Mutating a minibinder against an Aeromicrobium glutamine amidotransferase domain protein

The target is a type 1 glutamine amidotransferase domain-containing protein from Aeromicrobium.

Target sequence: MSTLNGTKILVLTSQEGVEKAELEQPLAAIRDAGGTAVHAAPKVEPVQSMVGDTDKDSTFDPDVAIADVQVADYDALVIPGGTVNADHVRADAASVALVTAFVEAKKPVAAICHGPWALVEAAVLPGKTLTSFPSLRTDITNAGGTWVDETVFHCPGNDWDLITSRNPDDLEAFNAKIVEVVGARGPRI

Starting binder sequence: VPPSLEERLFAQIDPARLAAAEREMERLVRQGRRSEFRKYFRRIQRKYQLTTDAVFFILLRAATQ

Backbone model:
């Protein structure tokens, strides 16, 4: 069955520090559901993954540079965590501009673990309810969001869907919710 | 030679309108913060009636000069 047939979902990382499972599993889940998953990074150069934030693991080859992305070509954005990755993403003006563009296009955004730091930086959280890695609770609250402790949380508020989860143990629920929400919207015209 | 992304995004935009949008976005980004990008995006998109991708490209260029 192809729940995401005809859909295209962008997955955003920096060049290093992504939690391996939080990149690898959403890419696989989107593809297994029949969708096209595209990995964006600042440069089309190898992305260094990590396990448990500290241990380097395999590298991943991104498909597209952020500067070459057209938001109109994508149905949703996914923002993995990894502490170093999420810190680099929120510090990168191009990445924050991309997040802003997806939110302004009213397209679903999914973020896991430390990934919501990008949303804090883009200042898109007033009126949103979300979860995250627990250490982001104060940051999210200070940014105008309402933090909850849930395996996955889907917030439809402010006319854009936000899907969030806490850590790699939540990935099954996270990915299932992405497939559900994006699949229900259908492909862009 | 195929047109670049920039050429495709801007081929159908009045050049004076594009130039004004670019100047205003550059000023906003230079004097502002990443936390204000959403406000700049909305202002430019509405005032100059630009597509999401045109505004994204203009914002990206201004923010990464």
């Amino acid at each position: 069955m192809s729940t995401l047939n005809g859909t295209k979902i962008l997955v955003l990382t920096s060049q290093e520090g992504v939690e391996k499972a939080e990149l690898e599993q959403p890419l696989a889940a989107i593809r297994d559901a029949g969708g096209t998953a595209v990995h964006a990074a600042p440069k089309v150069e190898p992305v260094q993954s990590m396990v448990g934030d500290t241990d380097k693991d395999s590298t991943f080859d991104p498909d597209v540079a952020i500067a070459d992305v057209q938001v109109a070509d994508y149905d949703a954005l996914v923002i993995p965590g990894g502490t170093v990755n999420a810190d680099h993403v929120r510090a990168d003006a191009a990445s924050v501009a991309l997040v802003t563009a997806f939110v302004e296009a009213k397209k679903p955004v999914a973020a896991i673990c430390h990934g919501p730091w990008a949303l804090v930086e883009a200042a898109v959280l007033p009126g949103k309810t979300l979860t995250s890695f627990p250490s982001l609770r104060t940051d999210i609250t200070n940014a105008g969001g309402t933090w909850v402790d849930e395996t996955v949380f889907h917030c439809p508020g402010n006319d854009w869907d936000l899907i969030t989860s806490r850590n790699p143990d939540d990935l099954e629920a996270f990915n299932a919710k992405i497939v559900e929400v994006v699949g229900a919207r259908g492909p862009r015209i | 030679v195929p047109p670049s992304l920039e050429e495709r995004l801007f081929a159908q935009i009045d050049p004076a309108r594009l130039a004004a949008a670019e100047r205003e976005m550059e000023r906003l980004v230079r004097q502002g913060r990443r936390s204000e990008f959403r406000k700049y995006f909305r202002r430019i998109q509405r005032k100059y009636q630009l597509t999401t991708d045109a505004v994204f490209f203009i914002l990206l260029r201004a923010a990464t000069q």

All structures and binding outcomes here come from a model's predictions of each variant's interface, not from measurements.

In the starting binder, which serves as the parent sequence until a design outscores it, Leu60 in helix 4 rests against the target's Ala67 and Ala94. What does the mutation L60N do?

Result: It is predicted to impair binding severely, and the model cannot place the binder reliably. A polar amide is probably a poor substitute for leucine against two alanine methyl groups.

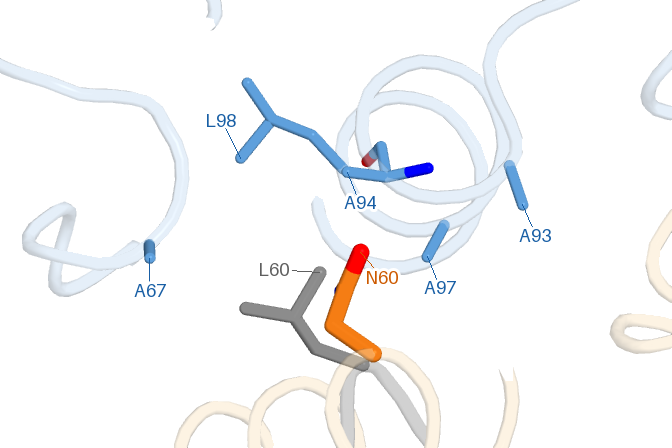
L60N overlaid on the parent's pose near target Ala67 and Ala94, with the old side chain gray, the new one orange and target residues blue. Here and below, any dashes link polar atoms that lie close in one sampled model; the discussion ignores those that don't recur across predictions.

The binder's Ser35 grazes target Glu121, Ala122 and Ala123, while its Phe56 lies against target Ala97, Leu98 and Ala101. How does a design with S35N and F56H fare?

Result: It is inferior by the score. Asn35 remains peripheral, and His56 keeps only target Ala101. The smaller, more polar ring may cover this nonpolar patch poorly, though the two mutations are not tested apart.

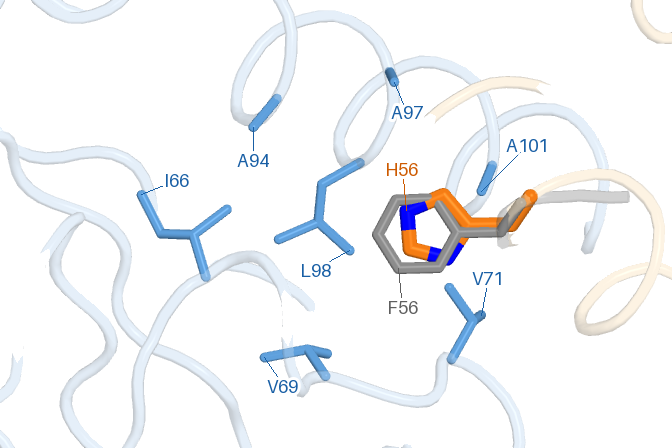
F56H beside target Ala97, Leu98 and Ala101.

Leu5, in the binder's first helix, touches target Asp68 and Gln70. What follows from L5K?

Result: Predicted binding is essentially unchanged, and Leu5 stays. Lys5 contacts Gln70, makes a backbone hydrogen bond with it and forms a salt bridge with target Asp73. Competition from water may leave these polar contacts with little net value.

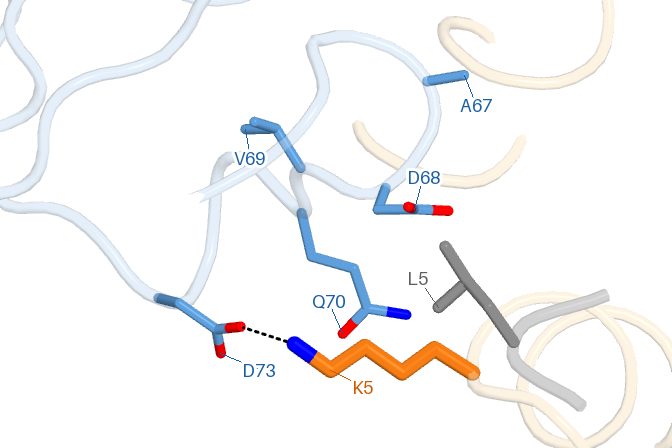
L5K near target Asp68, Gln70 and Asp73.

In binder helix 3, Phe37 covers target Ala93, Val96 and Ala97, and Arg42 forms a salt bridge with target Glu104. What happens with F37R and R42N together?

Result: The pair is computed to be highly unfavorable, with no dependable docking arrangement. Placing a charge on a nonpolar patch could be responsible, as could removing a salt bridge.

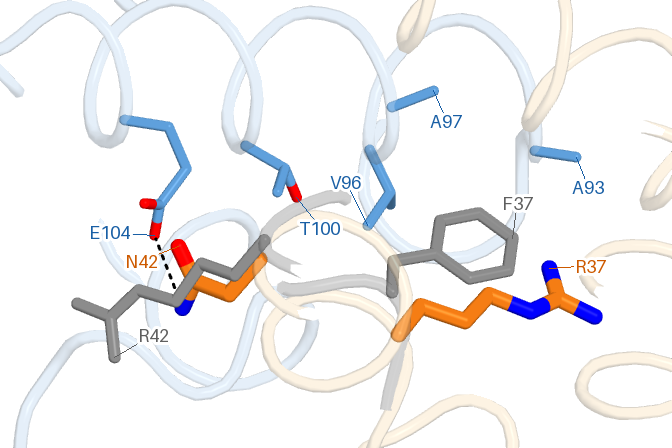
F37R and R42N with target Ala93, Val96, Ala97 and Glu104.

The binder's Thr52 touches target Val71, one helical turn from where Phe56 meets target Ala97, Leu98 and Ala101. What is the effect of T52W with F56M?

Result: The design is far inferior by the score, and its position on the target is uncertain. Tryptophan may be too bulky here, while methionine gives up a flat aromatic surface.

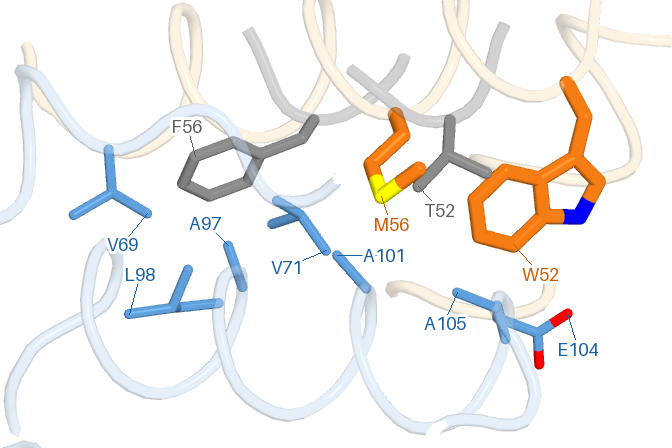
T52W and F56M with target Val71, Ala97, Leu98 and Ala101.

Together, binder Phe56 and Leu60 cover the target's Leu98 and several alanines. How do F56R and L60V affect the design?

Result: They are predicted to impair binding greatly, and no trustworthy complex emerges. Arginine would bring charge into a nonpolar region, and the shorter valine may not reach leucine's partners.

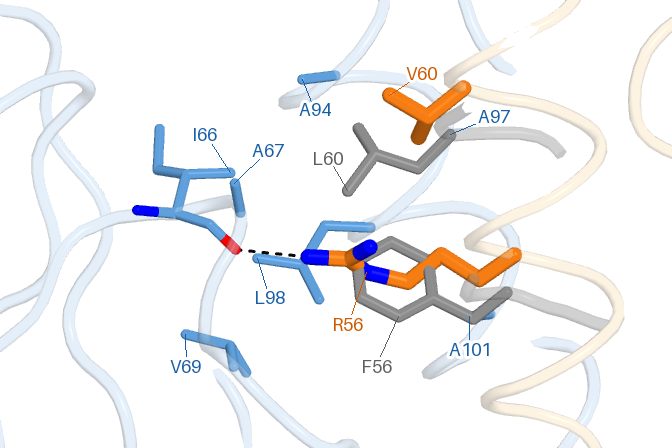
F56R and L60V near target Ala67, Ala94, Ala97 and Leu98.

Binder Ser35 only brushes the target stretch from Glu121 to Ala123. What does S35T do?

Result: It is computed to be neutral and is not kept. Thr35 makes fuller contact with Glu121, and binder Thr52 picks up target Ala101, but these additions apparently count for little.

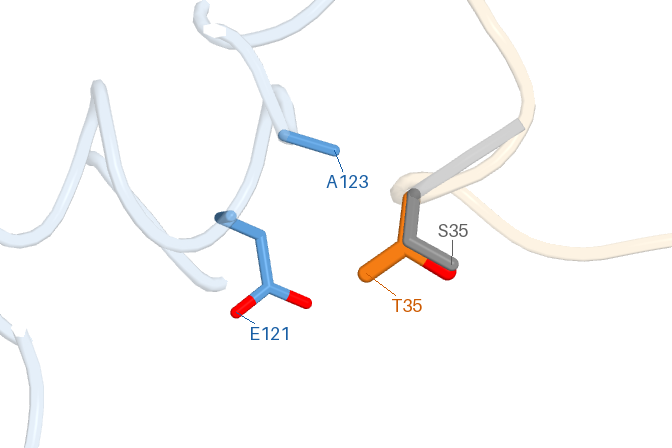
S35T beside target Glu121 and Ala123.

Binder Arg38 lies along target Thr100 and Val124 and pairs with Glu104, while binder Phe41 contacts target Thr100, Ala101 and Glu104. What comes of R38S with F41R?

Result: By the score this design is far inferior, and the model finds no convincing way to seat it. Removing a salt bridge and an aromatic contact together probably loosens helix 3, but the share of each is unknown.

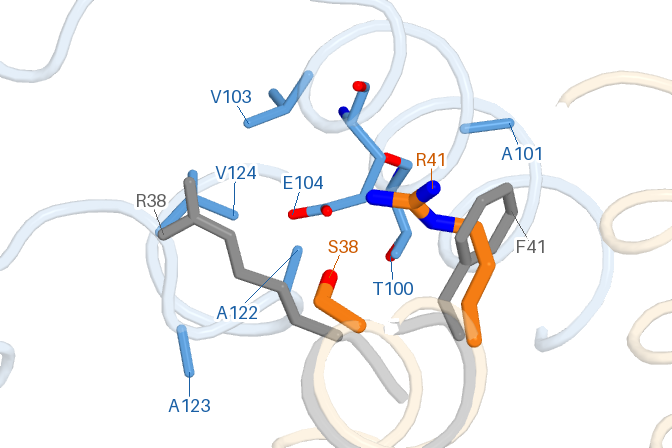
R38S and F41R overlaid on the parent's pose near target Thr100, Ala101, Glu104 and Val124.

F56Y adds a hydroxyl to the binder ring that sits against target Ala97, Leu98 and Ala101. How does the design compare with the parent sequence?

Result: The mutation is computed to be unfavorable. Tyr56 touches target Val71 and Ala101 but leaves Ala97 and Leu98, and binder Asp53 loses its hydrogen bond to the Val71 backbone. The site seems to accommodate the hydroxyl poorly, shifting the ring and its neighbors.

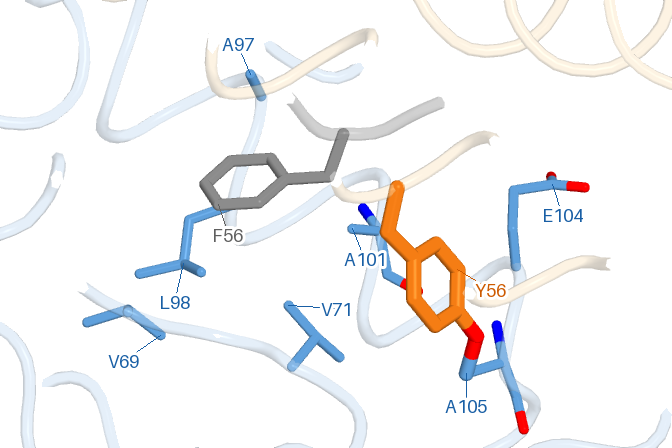
F56Y among target Val71, Ala97, Leu98 and Ala101.

Binder Phe56 faces target Ala97, Leu98 and Ala101, and binder Leu60 faces target Ala67 and Ala94. What if they trade side chains through F56L and L60F?

Result: The swap is predicted to impair binding sharply, leaving no reliable bound structure. Composition is unchanged, so the shape at each position probably matters as well as its hydrophobicity.

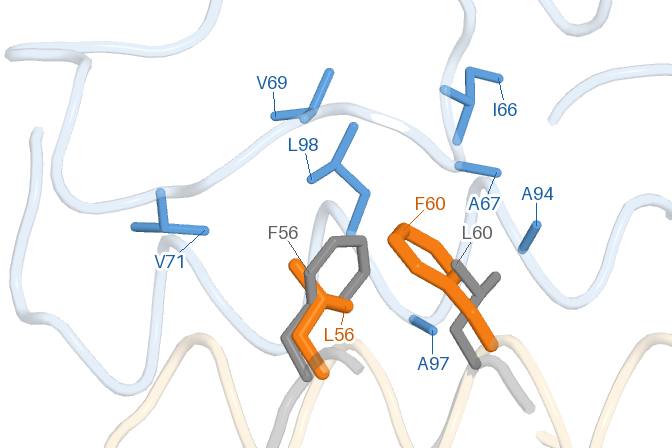
F56L and L60F with target Ala67, Ala94, Ala97 and Leu98.

Binder Leu5 contacts target Asp68 and Gln70, and binder Thr52 contacts target Val71. How does a design carrying L5P and T52V fare?

Result: It is superior by the score and becomes the parent sequence. Pro5 keeps leucine's partners, while Val52 reaches target Ala101 and Ala105 as well as Val71. Binder Arg34 gains a hydrogen bond to the backbone of target Ala91, and binder Phe57 meets Gln70. Replacing threonine's hydroxyl with a methyl plausibly suits the nonpolar patch, although proline, often tolerated at the start of a helix, may also contribute.

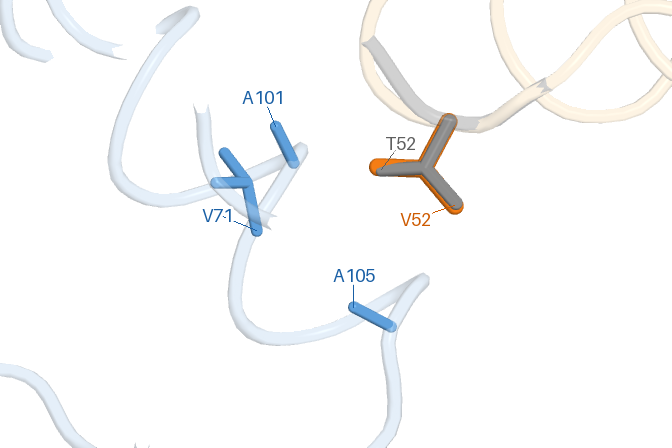
T52V beside target Val71, Ala101 and Ala105.

Binder Ser35 skims the target around Glu121, whereas binder Asp53 touches target Gln70 and Val71 and hydrogen-bonds to the backbone of Val71 and Ala72. What do S35Y and D53Q do?

Result: They are computed to be strongly unfavorable. Tyr35 stays marginal. Gln53 bonds to the target backbone at Val69 and Val71, giving up Ala72, and binder Val52 loses its contact with Val71. Aspartate's short carboxylate may fit these backbone NH groups better, though a cost from tyrosine cannot be excluded.

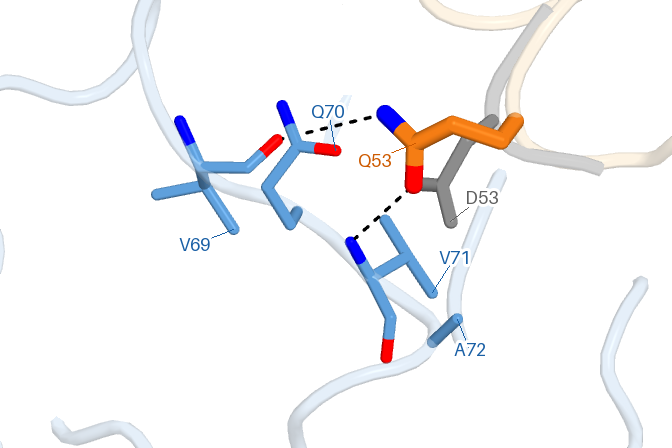
D53Q with target Val69, Gln70, Val71 and Ala72.

Neither Leu9 in binder helix 1 nor Glu26 in helix 2 has a consistent contact with the target. What is the effect of L9T with E26A?

Result: The pair is predicted to improve binding, and both mutations join the parent sequence. Thr9 just reaches target Gln70, and Ala26 still has no regular partner. Binder Arg8 gains a hydrogen bond to Gln70, and binder Arg34 regains a contact with target Ala93. The benefit may be indirect, since the mutated residues' own contacts do not explain it.

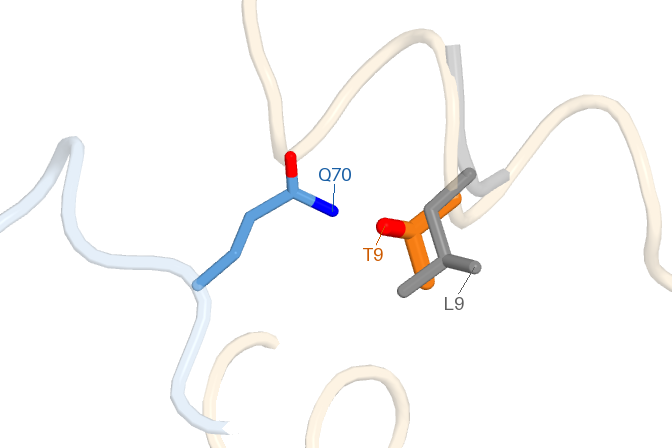
L9T near target Gln70.

In binder helix 4, Phe57 now leans on target Gln70, and Leu59 on target Ala97. What happens with F57L and L59I?

Result: The design is far inferior by the score. Leu57 only grazes target Ala67, and Ile59 scarcely reaches Ala97. Binder Phe37 also loses target Val96, although binder Thr9 gains a hydrogen bond to Gln70. Both replacements are hydrophobic, so altered size or branching is the likely cause.

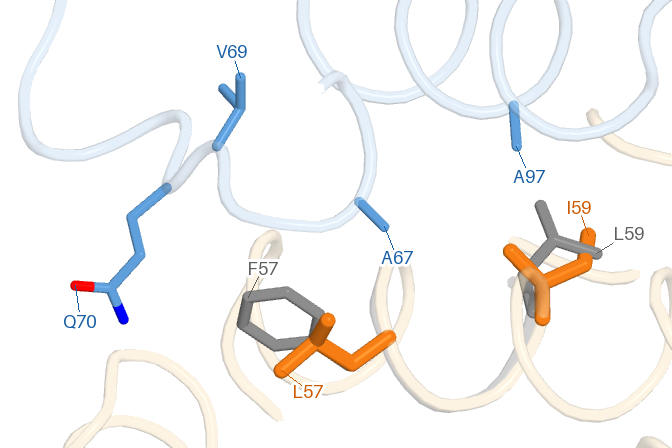
F57L and L59I with target Ala67, Gln70 and Ala97.

In the current parent sequence, Phe37 sits against target Val96 and Ala97. How does F37M compare?

Result: The two are about level by the score, so the mutation is not adopted. Met37 keeps both contacts, although binder Arg34 loses target Ala93 and Val96. A flexible nonpolar chain can apparently stand in for the ring.

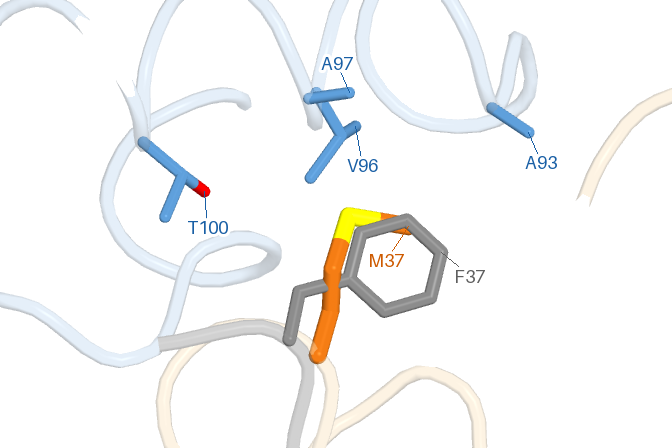
F37M near target Ala93, Val96 and Ala97.

Binder Arg38 touches target Thr100 and Val124 and forms a salt bridge with Glu104, but it also lies near the target's positive Lys106. What does the charge reversal R38E do?

Result: It is predicted to impair binding. Glu38 sits against the similarly charged Glu104 and no longer reaches Thr100 or Val124. These costs probably outweigh any relief from repulsion by Lys106.

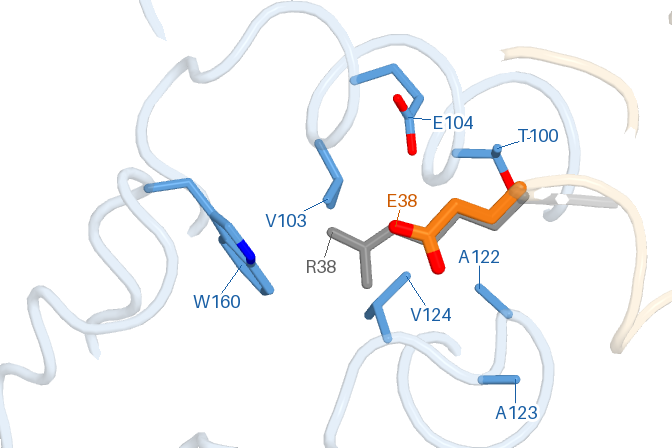
R38E with target Thr100, Glu104 and Val124.

F37W enlarges the binder ring that rests on target Val96 and Ala97. How does this design fare?

Result: The mutation is computed to be favorable and is kept. Trp37 spans target Ala93 as well as Val96 and Ala97, while binder Arg34 leaves Ala93 and forms a salt bridge with target Glu121. The broader indole probably covers these small side chains more fully than phenylalanine or methionine does.

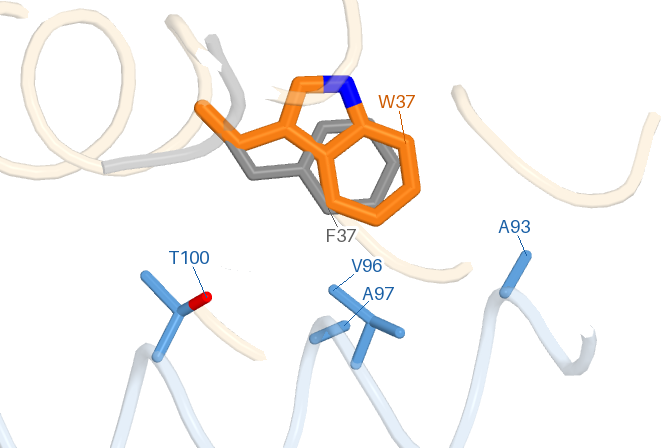
F37W against target Ala93, Val96 and Ala97.

The best design overall carries L5P, L9T, E26A, F37W and T52V. It is far superior to the starting binder by the score, and its interface is predicted with confidence.

Final binder sequence: VPPSPEERTFAQIDPARLAAAEREMARLVRQGRRSEWRKYFRRIQRKYQLTVDAVFFILLRAATQ

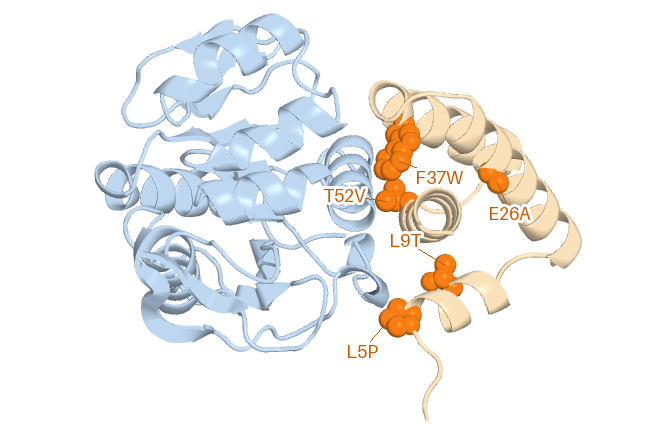
The whole final complex, with the target pale blue, the binder pale orange and side chains that differ from the start as orange spheres.

For this target, the predictions favor a binder whose helices 3 and 4 lay well-fitted nonpolar side chains across an alanine-rich helical surface. Binder position 37 does best with tryptophan among the residues tried, and position 56 prefers phenylalanine to tyrosine. Leucine suits position 60. Binder Phe41, Val52 and Leu59 complete the nonpolar face, although the evidence for them, as for keeping Phe57, comes only from paired mutations.

Around that face, the predictions favor binder arginines at 38 and 42 beside target Glu104 and a binder aspartate at 53 against the backbone of target Val71 and Ala72. Of these, only Arg38 is tested alone. Binder Arg34, never mutated, pairs with target Glu121. The changes to avoid are polar or charged groups in the nonpolar center, a negative charge at binder position 38, and casual exchanges of one hydrophobic shape for another along helix 4.